The binder covers a surface of the target, a DUF2947 domain-containing protein from Gammaproteobacteria, where aromatic side chains from several helices lie beside a largely acidic stretch of helix and loop. All structures and binding effects described here come from computation rather than experiment.

Target sequence: MSQYRSLADSGKEWVFRREEPFVSAEDRAAILLMTEPAGANIWRDYVSDAFLYPDLFSSDMWVKTGKTGEGDWESAWESDEPNLPAEVSAHCEQWGSDTKVYFCCHADFVIETTWGVFSRNWKAFLFLDSDAVLVGRKKKQALQFCENGKVALLMRG

Starting minibinder, 87 residues: MSEEVREEIKERLINVGQEFGDFGKFLKQTVEESFKKYEAIGIEDDEDLLEAIRKLIRRIARLIKGFDKDQLKVLKQILEQAEAAAQ

Co-folded model of the target and the binder:
Amino acid sequence: MSQYRSLADSGKEWVFRREEPFVSAEDRAAILLMTEPAGANIWRDYVSDAFLYPDLFSSDMWVKTGKTGEGDWESAWESDEPNLPAEVSAHCEQWGSDTKVYFCCHADFVIETTWGVFSRNWKAFLFLDSDAVLVGRKKKQALQFCENGKVALLMRG
Amino acid sequence: MSEEVREEIKERLINVGQEFGDFGKFLKQTVEESFKKYEAIGIEDDEDLLEAIRKLIRRIARLIKGFDKDQLKVLKQILEQAEAAAQ
């Protein structure tokens, strides 16, 4: 039973096939859209069992109370700088390039990849959705990218 | 904000990208999914809906800069329509 569904059928594959920003064929093969049930399990286990969208997060849930810092992603995203903001890379410095990560747009839309693939292609991911929670598999660090151009540096409880 | 104005704003946002092929299809899907989300989470207050539309317009403006900066003026006009309708 597959945990993954077609990214092309979702209408989102085009985001990772643009000439700019370029995503290599090898990296595209590692960008895996989860089925709705599999993604919902990740969302429930890592993000919330109560809120289905980031828009609904209450002030007392862990994403709000677990914030340990903040970065600015929008300036780098709009520039020729290829790297994530330094604060983000530092926050996740214990993650290896093969660390599995989940880019969680909402409860029914979760993409599994690796930290290396996300880091190289973060501008394409944020083109797809700039209001998402990124979590590492079996890791306490997390990130919330926000539409206002800020990224919250988080620790899961 | 009336249902008629809400649907007009949605249609205007979809039309911003209609001439850009695959980008236009992505943008249309993004707008449609956003309005479905607003219904699913039960946004009933005009101020909450206006804030959600501001957030969507900010995202569209960011994306469309790489394709057609002239559409930024259209986005501003749509935002002004939404603000007026929420009063």

At the start, binder helix 2 lays F23 and F26 against target W14 and F127, then runs on toward target Y53 and D55. Helix 3 presents R58, R59, R62 and K65 to the region around target E74, E78 and E147. Each trial mutates the best design so far, called the template, and is compared with it.

Trial 1 combines A40->E in helix 2 with L63->K in helix 3, and for this variant the predicted affinity improves. A40 has no steady contact, whereas E40 hydrogen-bonds to target Y53. L63 rests against target W77 and F127; K63 leaves W77 but adds a hydrogen bond to the F127 backbone. Binder R59 meanwhile trades its own bond to that backbone for a salt bridge with target E147. Either mutation could be responsible, and both enter the template.

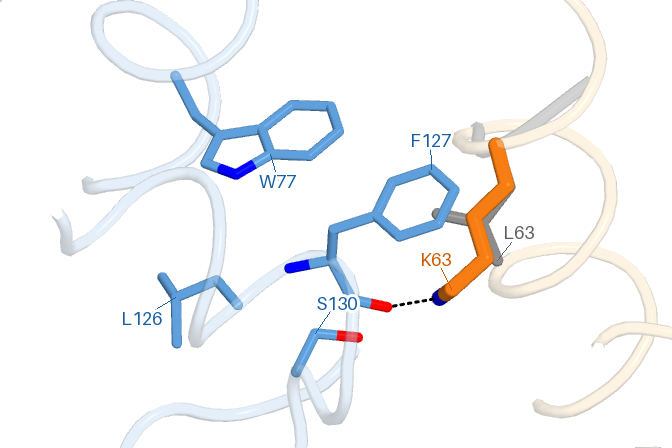
L63->K is shown with the old side chain in gray, the new one in orange, and target W77, L126, F127 and S130 in blue. Each close-up shows one of several predicted models, with close polar atoms joined by dashes; a bond that most other predictions lack is treated as absent in the text.

In trial 2, the binder bearing K65->R is predicted to engage the target less tightly than the template does. Lysine and arginine both form a salt bridge with target E78, so the contacts do not explain the loss. K65 stays.

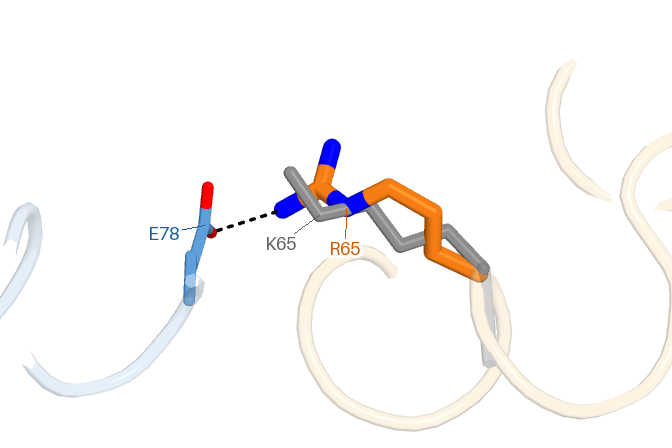
K65->R is shown beside target E78.

Trial 3 makes Q29->V in helix 2, which is worth a look because it hardly moves predicted binding. Glutamine hydrogen-bonds to the backbone of target S10, while valine only grazes S10 and K12. That bond appears to add little, and the template keeps Q29.

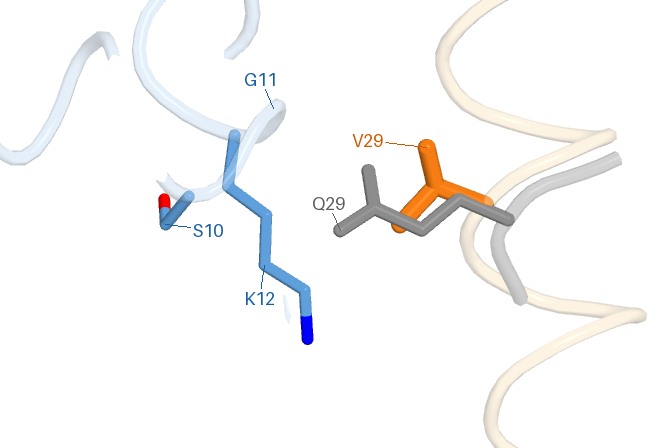
Q29->V is shown with target S10, G11 and K12.

For the R58->Q variant of trial 4, the computed affinity holds about steady. R58 forms a salt bridge with target E74 and hydrogen-bonds to the backbone of E147 and N148, whereas glutamine merely brushes that loop. Binder R62 also loses its bond to target S130. R58 seems less important than its contacts suggest, perhaps because R62 also pairs with E74. The template is unchanged.

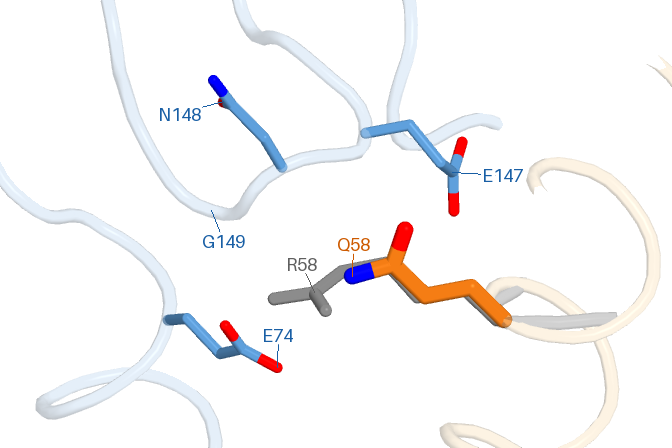
R58->Q is shown with target E74, E147, N148 and G149.

In trial 5, the binder bearing K63->L and I64->L is expected to hold the target far less tightly than the template does. Leucine at 63 still touches target F127, but its side chain cannot hydrogen-bond to the backbone. Binder R59 returns to that backbone and loses its salt bridge with target E147. Position 64 has no steady target contact with either side chain, so any effect there is probably indirect. Neither mutation is kept.

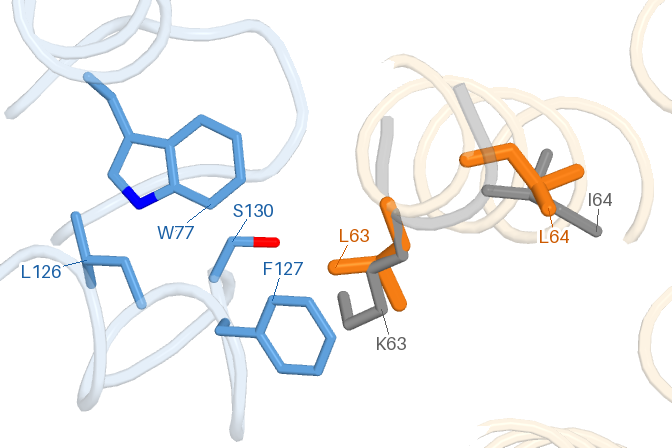
K63->L and I64->L are shown with target W77, L126, F127 and S130.

Trial 6 pairs R59->H with R62->W, which greatly impairs modelled binding. R59 forms salt bridges with target D129 and E147, while histidine scarcely reaches the target. R62 lies against target W73 and W77, pairs with E74 and E147, and hydrogen-bonds to S130. Tryptophan keeps the aromatic contacts, reaches F127 and bonds to E78, but forms no salt bridge. Removing positive charge from this acidic patch is the likely cost, though the two effects cannot be separated. Both arginines stay.

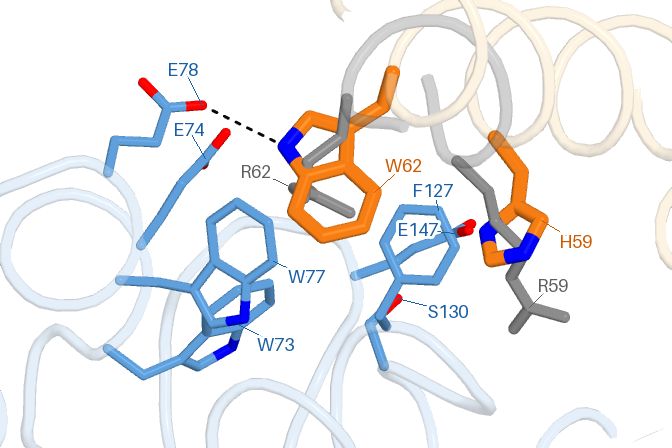
R59->H and R62->W are shown with target W73, E74, W77, E78 and E147.

For the trial 7 variant, with R62->E and K65->T, the predicted affinity declines sharply. No reliable bound arrangement emerges, so the new contacts are unknown. In the template's geometry, E62 would face target E74 and E147, and T65 could not replace the salt bridge to target E78. Repulsion and lost charge pairing are plausible causes, and the variant is dropped.

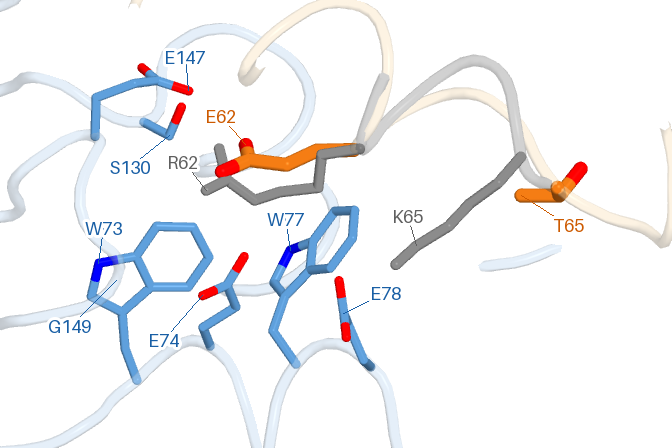
R62->E and K65->T are laid onto the template's pose, near target W73, E74, W77, E78 and E147.

In trial 8, the binder bearing F26->V is predicted to engage the target much less tightly than the template does. The F26 ring nestles among target K12, W14, V15, F127 and L128, joining segments far apart in sequence. The variant cannot be placed on the target with confidence, but valine is probably too small to fill this mostly hydrophobic site, and it also favors helices less. F26 is retained.

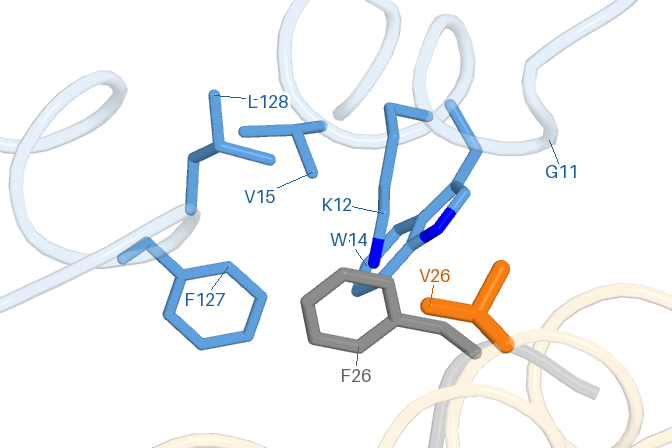
F26->V is shown among target K12, W14, V15, F127 and L128.

Trial 9 introduces D22->E and Y38->W in helix 2, a pair worth a look because it improves computed binding. Either acid at 22 lies against target W14, and neither aromatic residue at 38 makes steady contact with the target. Binder F67 loses its contact with target R18. These contacts do not account for the gain or assign it to either mutation. Both join the template.

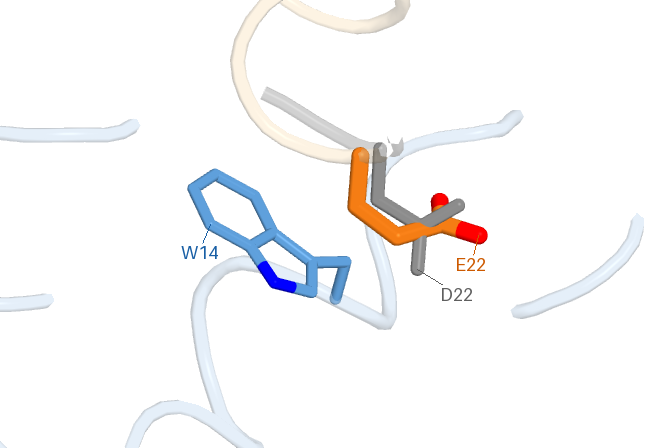
D22->E is shown beside target W14.

For the E22->N variant of trial 10, the modelled affinity declines. Asparagine still touches target W14, and binder F67 regains target R18, so the contacts offer no clear cause. Glutamate's greater length, its charge or both may matter, and E22 stays.

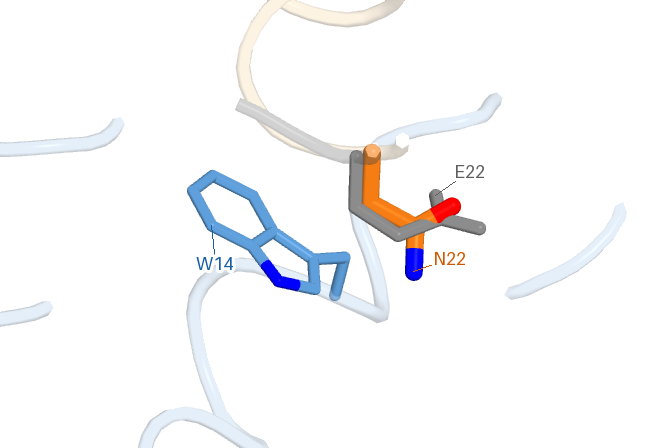
E22->N is shown beside target W14.

In trial 11, the binder bearing K63->L alone is expected to bind less tightly than the template does. Leucine gains contact with target W77 but gives up the hydrogen bond to the F127 backbone. Binder R59 again loses its salt bridge with target E147, bonding instead to the backbone of F127 and L128. This suggests that a hydrogen-bond donor at 63 is worth more than extra hydrophobic contact. The larger loss in trial 5 hints at a cost from I64->L, although the templates differ. The mutation is discarded.

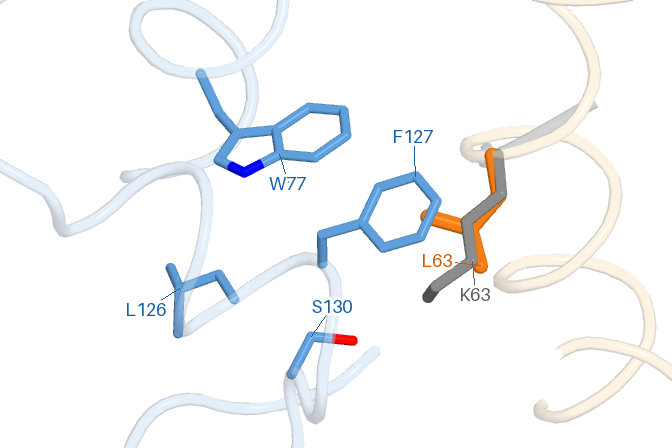
K63->L is shown with target W77, L126, F127 and S130.

Trial 12 combines K37->L with R59->H, which severely impairs predicted binding. In helix 2, leucine keeps contact with target Y53 but loses the lysine's salt bridge to D55, and binder E40 and I41 both let go of Y53. H59 hydrogen-bonds to target E147 in place of the arginine's salt bridges with D129 and E147. Lost charge pairing on either helix, or both, could explain the result, and neither mutation is kept.

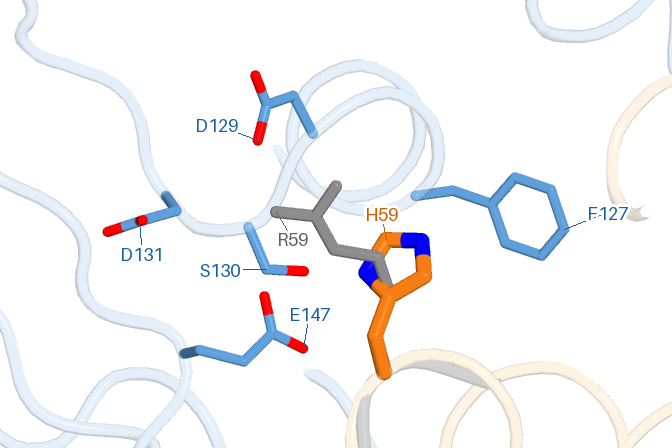
R59->H is shown with target F127, D129, S130, D131 and E147.

For the K63->Q variant of trial 13, the computed affinity improves. Like lysine, glutamine lies against target F127 and hydrogen-bonds to its backbone. The differences appear nearby: binder R59 gains a hydrogen bond to target S130 and closer contact with D129, while binder R62 settles against target E74. A neutral donor may satisfy the backbone without crowding more positive charge beside these arginines. Q63 enters the template.

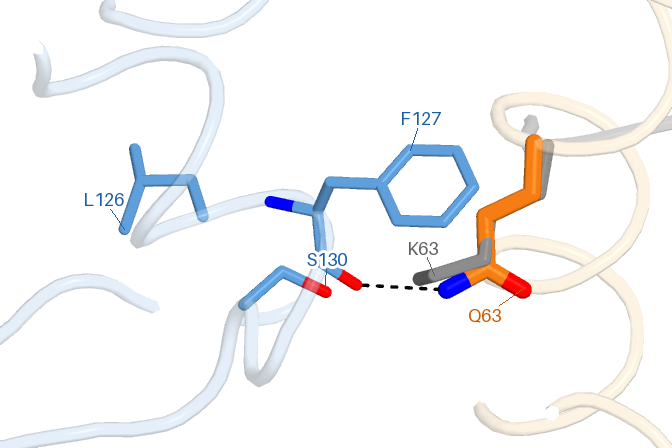
K63->Q is shown with target L126, F127 and S130.

In trial 14, the binder bearing E22->R and R59->E is predicted to engage the target far less tightly than the template does. Its placement is too uncertain to assign contacts. Glutamate at 59 would presumably be repelled by target D129 and E147, the arginine's partners, but the charge reversal beside target W14 may also contribute. The template is unchanged.

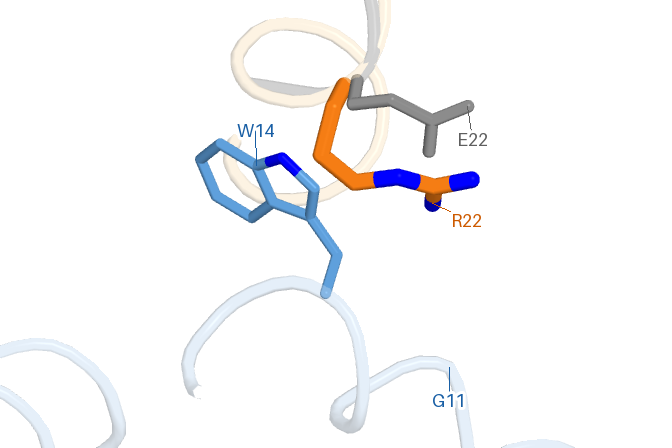
E22->R is laid onto the template's pose, near target G11 and W14.

Trial 15 pairs F23->M with R58->I, which impairs modelled binding. Methionine still meets target W14 and F127, though without an aromatic ring. Isoleucine loses the arginine's polar contacts and only skims target E147. Binder R62 loses its bond to target S130 and its close fit against E74, and binder F67 leaves target W14. The tolerance of R58->Q points toward F23->M, but isoleucine may behave differently from glutamine, so the cause remains open. Neither mutation is kept.

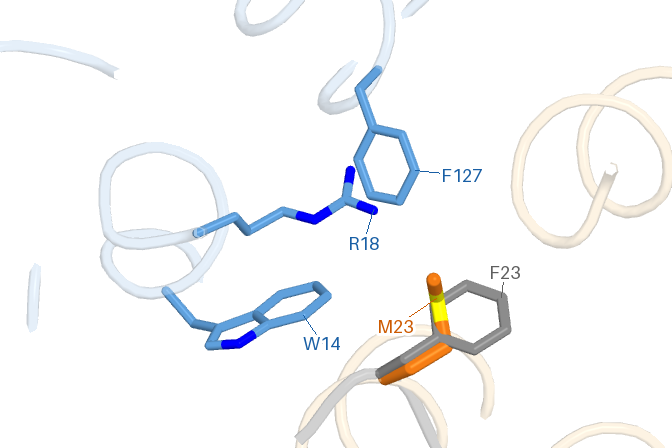
F23->M is shown with target W14, R18 and F127.

The best design overall is the template from trial 13. It carries D22->E, Y38->W, A40->E and L63->Q, has a confidently modelled interface, and is predicted to bind far better than the starting design.

Final sequence: MSEEVREEIKERLINVGQEFGEFGKFLKQTVEESFKKWEEIGIEDDEDLLEAIRKLIRRIARQIKGFDKDQLKVLKQILEQAEAAAQ

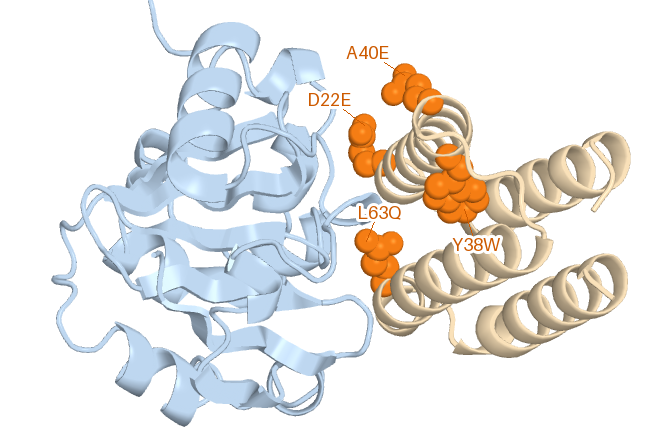
The final complex is shown with the target in pale blue, the binder in pale orange, and side chains that differ from the start as orange spheres.

The predictions favor a binder that joins an aromatic anchor to well-placed positive charges. On helix 2, they favor a large hydrophobic ring at 26 against target W14 and F127, and glutamate over asparagine at 22. Support for F23, K37, W38 and E40 comes only from paired mutations. On helix 3, they favor arginines at 59 and 62 facing target D129, E147 and E74, also on paired evidence, and lysine over arginine at 65. Position 63 does best with a neutral hydrogen-bond donor to the target F127 backbone, with glutamine ahead of lysine and lysine ahead of leucine.

Binder positions 29 and 58 appear more forgiving, accepting valine and glutamine respectively. The changes the predictions disfavor are shrinking the anchor at 26, placing a purely hydrophobic side chain at 63, and removing or reversing the positive charges at 59 and 62.